# Varying an antibody against a DC1 domain-containing protein

The target was a DC1 domain-containing protein from Musaceae: MTRIRHFTHPNCVLTLTCQQSFICNGCGVAGYGNSYRCNRCDFDLHESCAKCPQSISCSMHCHSLTLTQSGGCRTCSVCCQTTSQLVYQCGPCGFVAHPLCVQGRRC

The starting antibody Fv had these heavy (HC) and light (LC) chains, each numbered sequentially: VH: QITLKESGPTLVKPTQTLTLTCTFSGFSPNAGFNLDSWIRQPPGKALEWLASIGLLGRKFYNPSLKSRLTVTKDTSKNQVVLTMTNMDPVDTATYYCARETEFLEWYWGQGTLVTVSS VL: DIQMTQSPSSLSTSVGDRVTITCRASQDIERNVAWYQQKPGKAPKLLIYDATTLRSGVASRFSGSGSGTDFTFTISSLQPEDVATYFCQQDYNTRFTFGQGTKLEIK

Predicted structure:
């Protein structure tokens, strides 16, 4: 789909836009090529971040992780770098990770 | 079969509080969506958006009605609930719930007519 | 709030005729317009979203065009089952607003 509305940015429709580079406003990590973008808000998402399932499993944690929208400024349990608003977490365990850090991994 | 169904009282007295529930079925459990909304239509008039609640609980209210509205959701029951305080005869309308998917498609319930009179 | 002004307010025409309904937004809303059909006592039925995209299962005689502030909804050849009220909706932001509707009747 070339145009979506995502729960991290319900304020405007995001359009699939080819860019040289961008910073994903969901996960805070750099991206290249296509982003789901709102020019009005200067908001970008990775295609993968825009398509994250609500829950996943990964090899780094024995419980399922739930997609959540935090206030940012947390530390990713996988790469140890700062997170942004979109993270996978296990609330009881305190495990938090970037979407890109847990995608494609198995638990 | 995707369905949305509004439930609640059809007759309310002035000053009472209206509580309506929307029950969702037929959507994939892990599927994304953007917003669930409450929208009303007075007889013979245009639709008016009341409130919305996002997938992860972010809430949006029509500013002209915000002091009277509360929207909440119960994910375990697949339900969204609207509460509207201090009902008045001018609030007589058909109340709809609707879901906008992330792909900009809208699904609507059948609507429920709520009449406000003594 | 963004006002959606629809024209005409009512229209009476013959089976097989081309029908055109317009909607004007009070500001530039890009392509963020949807078109609905509503029959008495029924919920709105989405026909077209994103200004031009026909919803799956909707007859091909329905179409939409426009961007910015001026939008057009067209029925290429009116059928008896098309008697209804038609209206536009902006979804440019989360404060959704609707046109007042066009009542379509057959002579």
């Amino acid at each position: 789909m070339t145009r979506i509305r995502h729960f991290t940015h319900p304020n405007c429709v995001l359009t699939l836009t080819c860019q040289q580079s961008f910073i994903c406003n969901g996960c805070g990590v750099a991206g290249y090529g296509n982003s789901y973008r709102c020019n009005r808000c200067d908001f970008d998402l990775h295609e993968s971040c825009a398509k994250c399932p609500q829950s996943i499993s990964c090899s780094m944690h024995c419980h399922s992780l739930t997609l959540t929208q935090s206030g940012g400024c947390r530390t990713c349990s996988v790469c140890c770098q700062t997170t942004s608003q979109l993270v996978y977490q296990c609330g009881p365990c305190g495990f938090v990770a970037h979407p890109l850090c847990v995608q494609g991994r198995r638990c | 079969q995707i369905t949305l169904k509004e439930s609640g009282p059809t007759l309310v007295k002035p000053t009472q509080t209206l509580t309506l529930t929307c029950t969702f079925s037929g959507f994939s459990p892990n599927a994304g969506f953007n917003l669930d909304s409450w929208i009303r239509q007075p007889p013979g008039k245009a639709l008016e958006w009341l409130a919305s609640i996002g997938l992860l609980g972010r809430k949006f209210y029509n500013p002209s009605l915000k002091s009277r509205l509360t929207v909440t959701k119960d994910t375990s029951k697949n339900q969204v609930v609207l509460t509207m305080t201090n009902m008045d005869p001018v609030d007589t309308a058909t109340y709809y719930c609707a879901r906008e998917t992330e792909f900009l498609e809208w699904y609507w319930g059948q609507g429920t007519l709520v009449t406000v009179s003594s | 709030d963004i006002q959606m002004t629809q024209s005409p307010s009512s229209l009476s025409t013959s089976v097989g005729d081309r029908v055109t309904i317009t909607c004007r937004a009070s500001q530039d809303i890009e392509r963020n317009v949807a078109w609905y059909q509503q029959k008495p006592g029924k919920a709105p039925k989405l026909l077209i979203y994103d200004a031009t995209t026909l919803r799956s299962g909707v007859a091909s005689r329905f179409s939409g065009s426009g961007s910015g502030t001026d939008f057009t909804f067209t029925i290429s050849s009116l059928q008896p089952e098309d008697v209804a009220t038609y209206f536009c909706q902006q979804d440019y932001n989360t404060r959704f607003t609707f046109g007042q509707g066009t009542k379509l009747e057959i002579k």

No experiments stand behind these structures or binding outcomes; all are predictions.

## Design 1

HC Glu100 to Asp was tried, and modelled binding held steady. The shorter acid kept the salt bridge to target Arg5, suggesting that reach was not critical. The starting design remained the incumbent.

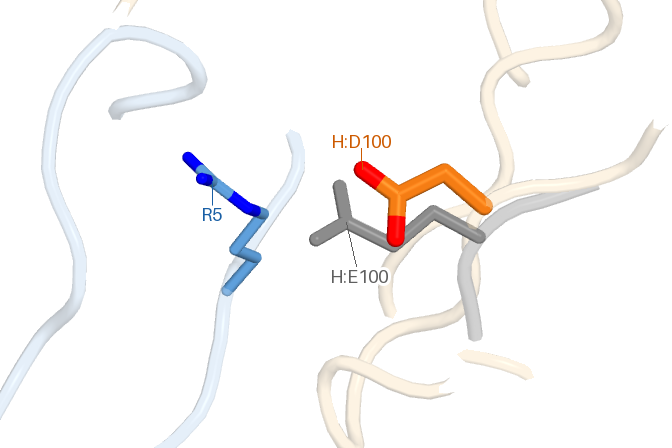
HC Glu100 to Asp beside target Arg5, with the old side chain gray, the new one orange and the target blue. Here and below, any dashes link polar atoms that lie close in one sampled model; the discussion ignores those that don't recur across predictions.

## Design 2

Versus the incumbent, the variant with HC Leu56 to Arg, Glu100 to Asp and Glu102 to Trp was predicted to bind more weakly. HC Leu56 had packed against target Phe7 and Gln69, while HC Glu102 paired backbones with target Arg5. No reliable pose emerged, but HC Asp100 had been harmless alone, casting suspicion on the other substitutions.

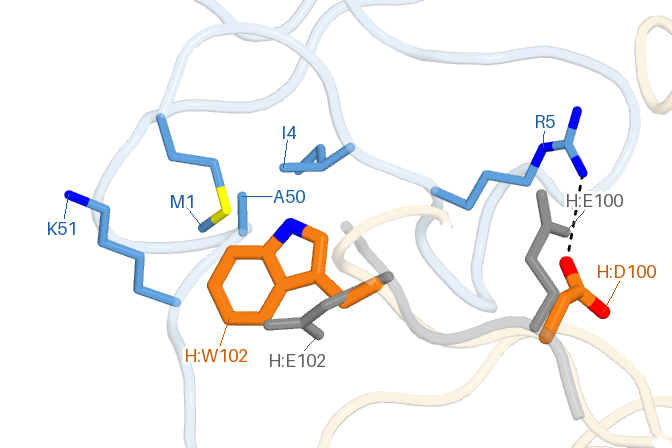
HC Glu102 to Trp and Glu100 to Asp, with target Met1, Ile4 and Arg5.

## Design 3

With HC Leu104 to Trp, LC Asp91 to Tyr and LC Tyr92 to Glu, estimated affinity fell far below the incumbent's. HC Leu104 had nestled among target Arg3, Ile4, Arg5 and Val13, while LC Asp91 and Tyr92 engaged target Arg5 and Arg40, respectively. Tryptophan may have been too bulky, though the new pose was too uncertain to tell.

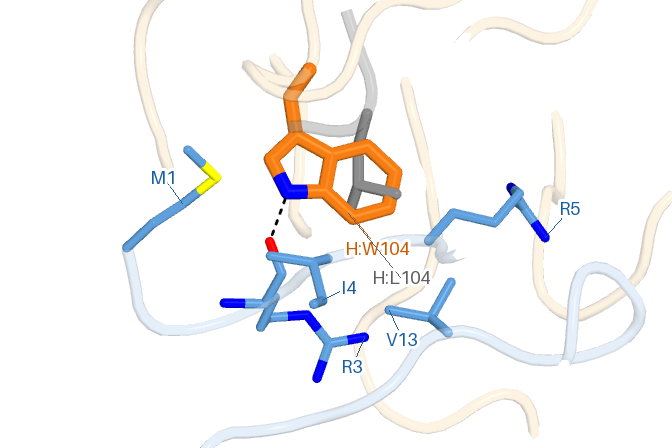
HC Leu104 to Trp, with target Arg3, Ile4, Arg5 and Val13.

## Design 4

In predicted binding, HC Phe103 to Glu was a step backward. This CDR-H3 ring had rested against target Met1 and Ile4. The variant could not be placed reliably, but a charged group probably suited those hydrophobic neighbors poorly.

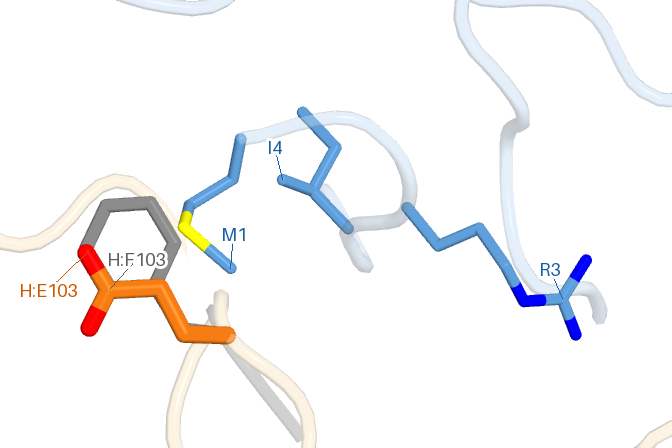
HC Phe103 to Glu, with target Met1, Arg3 and Ile4.

## Design 5

Trying HC Arg58 to Asp left computed binding about level. In CDR-H2, arginine had only grazed target Pro10 and Asn11, and aspartate merely brushed target Phe7, Pro10 and Gln69. Such marginal contact may explain why reversing the charge mattered little.

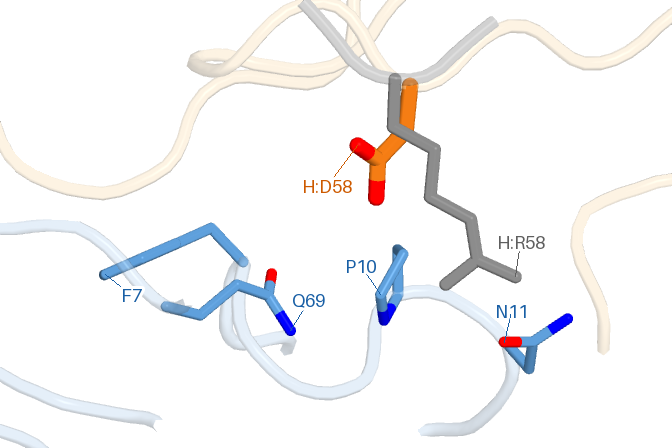
HC Arg58 to Asp, with target Phe7, Pro10, Asn11 and Gln69.

## Design 6

Against the incumbent, HC Leu55 to Gln, HC Leu104 to Tyr and LC Asp50 to Trp gave a far weaker predicted binder. The substitutions replaced a leucine lying against target Phe7 and Gln54, enlarged the side chain beside target Ile4 and Val13, and removed an acid paired with target Arg3. Any could have hurt, and no dependable pose separated them.

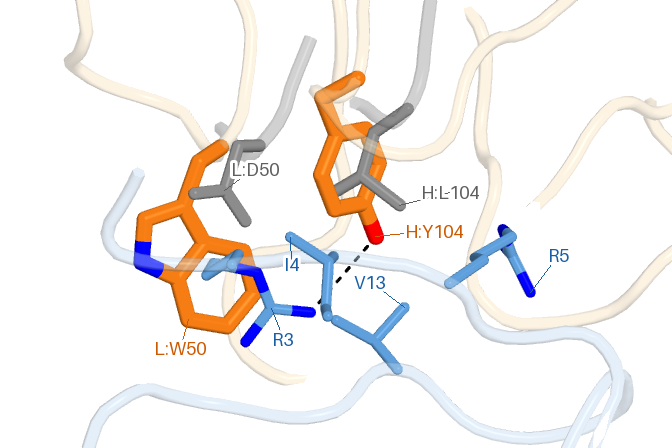
HC Leu104 to Tyr and LC Asp50 to Trp, with target Arg3, Ile4, Arg5 and Val13.

## Design 7

For HC Leu56 to Val, HC Leu104 to Val and LC Thr94 to Leu, affinity was estimated to be lower than the incumbent's. The valines may have fallen short of target Phe7 and the Arg3 to Arg5 stretch, though the pose was unresolved. Replacing LC Thr94, which had touched target Pro10, could also have contributed.

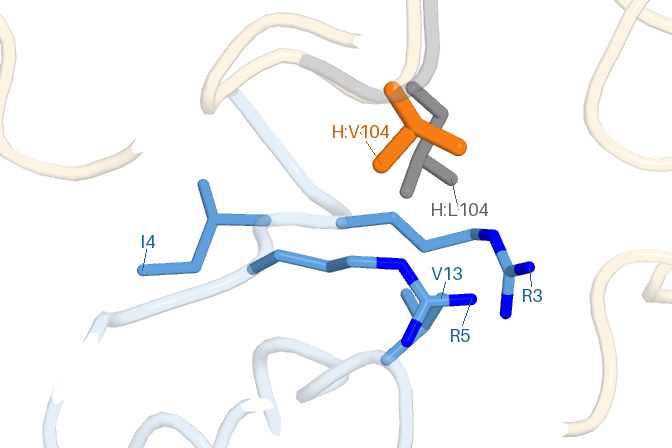
HC Leu104 to Val, with target Arg3, Ile4, Arg5 and Val13.

## Design 8

In modelled binding, HC Phe103 to Tyr improved on the incumbent. The ring stayed against target Ile4 but no longer against Met1, while HC Asn34 and Leu35 gained contact with target Pro10. Aromatic character apparently suited this spot better than glutamate had, although the contacts did not explain the hydroxyl's benefit. The substitution was carried forward.

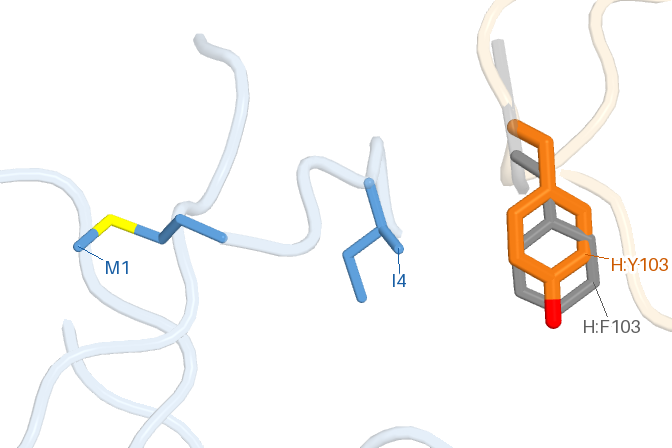
HC Phe103 to Tyr, with target Met1 and Ile4.

## Design 9

LC Asn32 to Asp was tried next, and predicted binding rose. This CDR-L1 asparagine had only skimmed target Arg5 and Val13, whereas aspartate formed a salt bridge with target Arg3 and packed against Val13. That closer engagement plausibly outweighed some lost HC packing on target Pro10 and Gln54. This design became the incumbent.

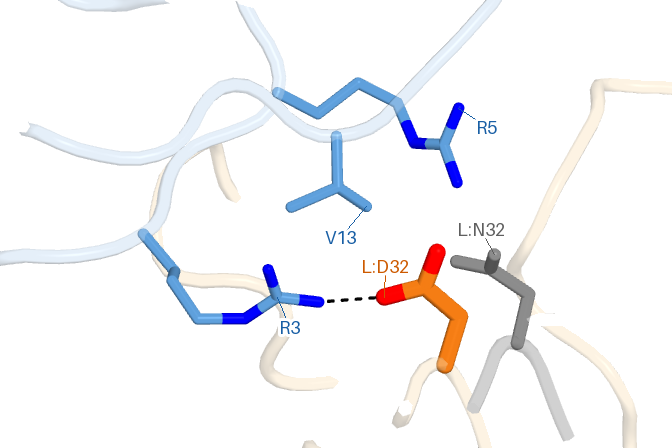
LC Asn32 to Asp, with target Arg3, Arg5 and Val13.

## Design 10

Versus the incumbent, the variant with HC Leu56 to Gln, Arg58 to Asp and Glu100 to Leu was the stronger predicted binder. HC Gln56 still met target Phe7, and HC Asp58 stayed peripheral. HC Leu100 packed against target Arg5, which lost its salt bridges to HC Glu100 and LC Asp91.

Meanwhile, HC Gly32 gained a backbone hydrogen bond to target Phe7, and HC Phe33 settled against target Pro10. Arginine offers a hydrocarbon stem as well as a charge, which may explain why leucine could serve. No substitution earned the credit alone, and all three were kept.

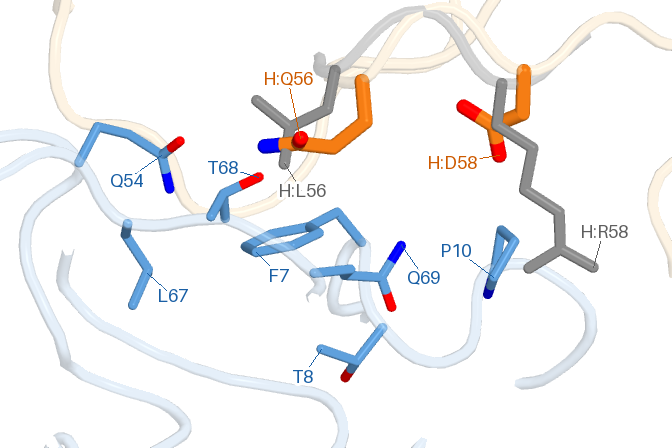
HC Leu56 to Gln and Arg58 to Asp, with target Phe7, Pro10 and Gln69.

## Design 11

With HC Asn30 to Asp, Gln56 to Leu and Gly57 to Asp, estimated affinity was lower than the incumbent's. HC Asp30 kept the hydrogen bond to target Gln54's backbone and added packing on Pro53, while HC Leu56 regained target Gln69. These contacts did not explain the loss. HC position 57 had no lasting target contact either way, but its loop may have needed glycine's flexibility.

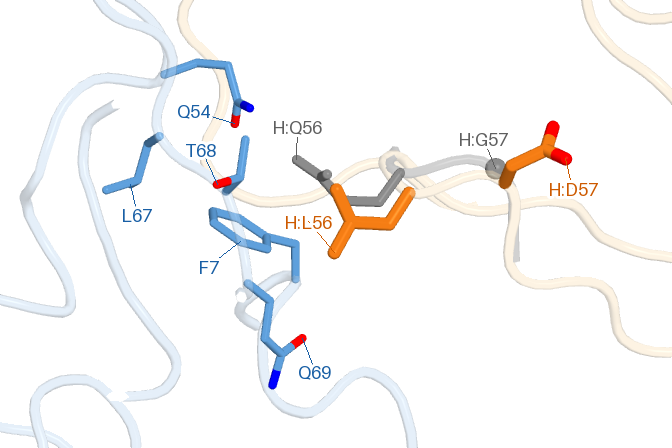
HC Gln56 to Leu and Gly57 to Asp, with target Phe7, Gln54 and Gln69.

## Design 12

For computed binding, HC Gly32 to Pro was neither a gain nor a loss. Proline preserved the backbone hydrogen bond to target Phe7 and added packing against His6. CDR-H1 seemed to accommodate the rigid ring without profiting from it, and glycine stayed.

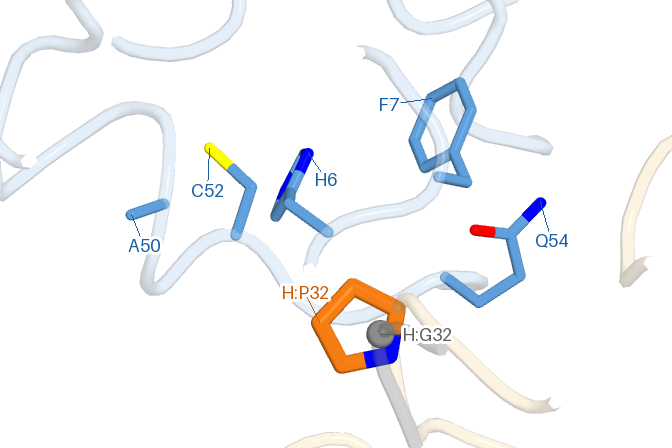
HC Gly32 to Pro, with target His6, Phe7 and Gln54.

## Design 13

When LC Tyr92 to Lys was tried, predicted binding held steady. The CDR-L3 tyrosine had packed against target Arg40 and hydrogen-bonded to it. Lysine put a like charge nearby but gained a backbone hydrogen bond to target Arg5, so the original contact appeared replaceable. The incumbent stood.

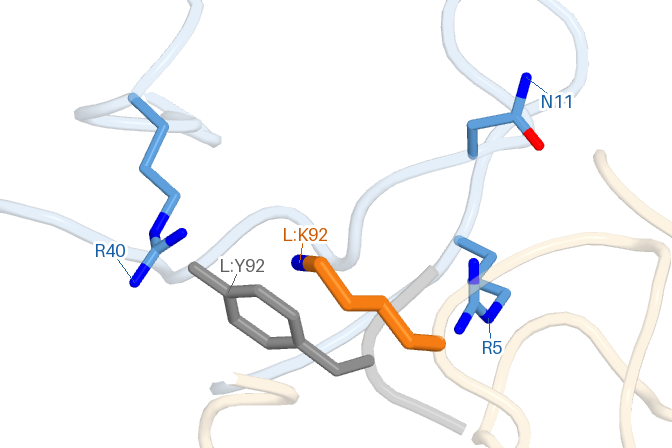
LC Tyr92 to Lys, with target Arg5, Asn11 and Arg40.

## Design 14

Compared with the incumbent, HC Gln56 to Asp, Asp58 to Arg and Tyr103 to Phe gave a weaker binder in the model. HC Asp56 still touched target Phe7, HC Phe103 still covered target Met1 and Ile4, and HC Arg58 even added hydrogen bonds to target Phe7 and Gln69. The contacts left the decline unexplained, though undoing Design 8's tyrosine probably contributed.

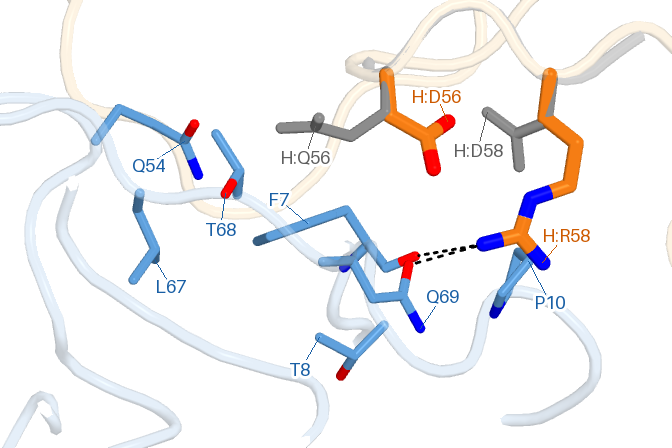
HC Gln56 to Asp and Asp58 to Arg, with target Phe7, Pro10 and Gln69.

## Design 15

With LC Asp32 to Leu, Asp91 to Tyr and Thr94 to Leu, estimated affinity was close to the incumbent's. LC Leu32 traded the salt bridge with target Arg3 for packing on Val13, perhaps an even exchange. LC Tyr91 kept its backbone hydrogen bond to target Arg5, which required no acidic side chain, and LC Leu94 made only glancing contact. None was retained.

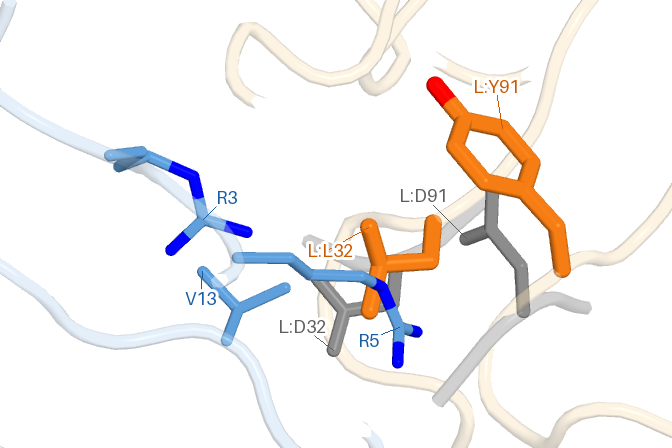
LC Asp32 to Leu and Asp91 to Tyr, with target Arg3, Arg5 and Val13.

## Design 16

In predicted binding, combining HC Gly32 to Asp, HC Leu100 to Pro and LC Asp50 to Glu was a step backward. HC Asp32 added contacts with target His6 and Gln54, and LC Glu50 maintained the salt bridge to target Arg3. HC Pro100, however, lost the packing against target Arg5 and may have distorted CDR-H3, making it a plausible but unproven cause.

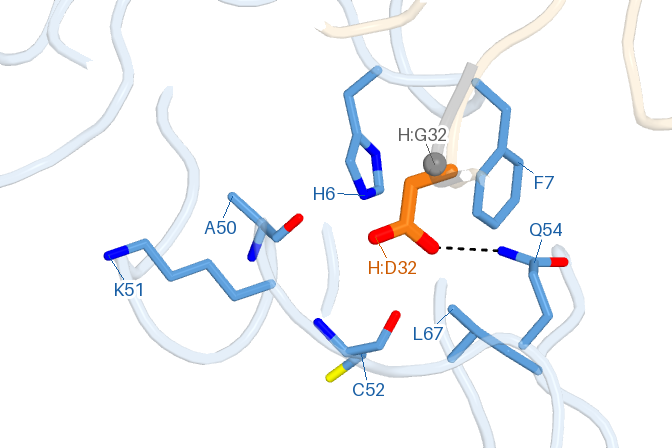
HC Gly32 to Asp, with target His6, Phe7 and Gln54.

## Design 17

HC Asn30 to Val, Phe33 to Thr and Asn34 to Ala were tried together, and modelled binding rose. HC Val30 let go of target Gln54, while HC Thr33 made a backbone hydrogen bond to it, giving up phenylalanine's packing on target Arg5, His6 and Pro10. HC Ala34 now touched target Arg5, HC Leu35 met target Pro10, and HC Gln56 hydrogen-bonded to target Gln69.

Smaller side chains may have let CDR-H1 settle more comfortably, despite HC Gly32 losing its bond to target Phe7. All three substitutions were kept.

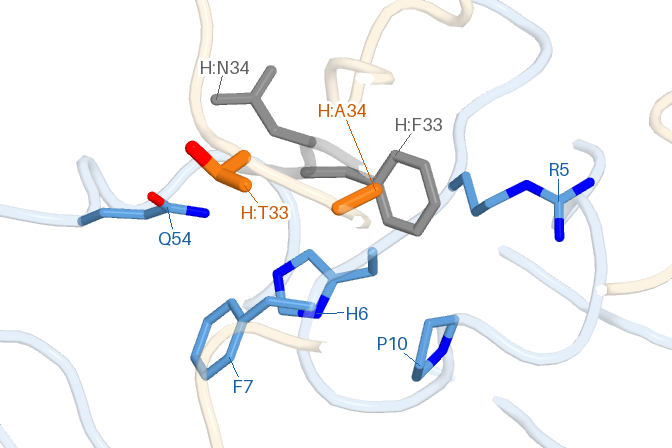
HC Phe33 to Thr and Asn34 to Ala, with target Arg5, His6, Pro10 and Gln54.

## What the predictions favor

Design 17 was the best overall, with predicted binding far better than the start's: VH: QITLKESGPTLVKPTQTLTLTCTFSGFSPVAGTALDSWIRQPPGKALEWLASIGLQGDKFYNPSLKSRLTVTKDTSKNQVVLTMTNMDPVDTATYYCARLTEYLEWYWGQGTLVTVSS VL: DIQMTQSPSSLSTSVGDRVTITCRASQDIERDVAWYQQKPGKAPKLLIYDATTLRSGVASRFSGSGSGTDFTFTISSLQPEDVATYFCQQDYNTRFTFGQGTKLEIK

It carried HC Val30, Thr33, Ala34, Gln56, Asp58, Leu100 and Tyr103, plus LC Asp32, and its interface was modelled with confidence.

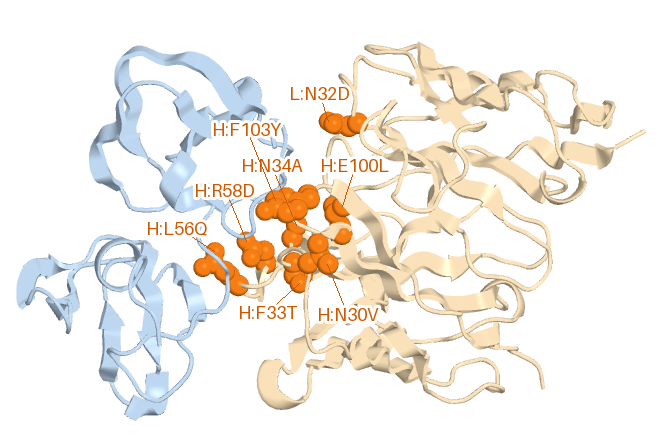
The final complex, with the target pale blue, the binder pale orange and side chains that differ from the start as orange spheres.

The predictions favor CDR-H3 packing along the target's N-terminal stretch: tyrosine at HC 103 against target Met1 and Ile4, leucine at HC 104 beside target Ile4 and Val13, and the backbone of HC Glu102 paired with target Arg5. Acids at LC 32 and 50 suit target Arg3, whereas target Arg5 can do without salt bridges when HC Leu100 packs against it. Around this core, the preferred combination has small residues at HC 33 and 34, with HC Leu55 and Gln56 against target Phe7.

They argue against an acid at HC 103 and, on the weaker evidence of combined substitutions, against resizing HC Leu104 or placing proline at HC 100.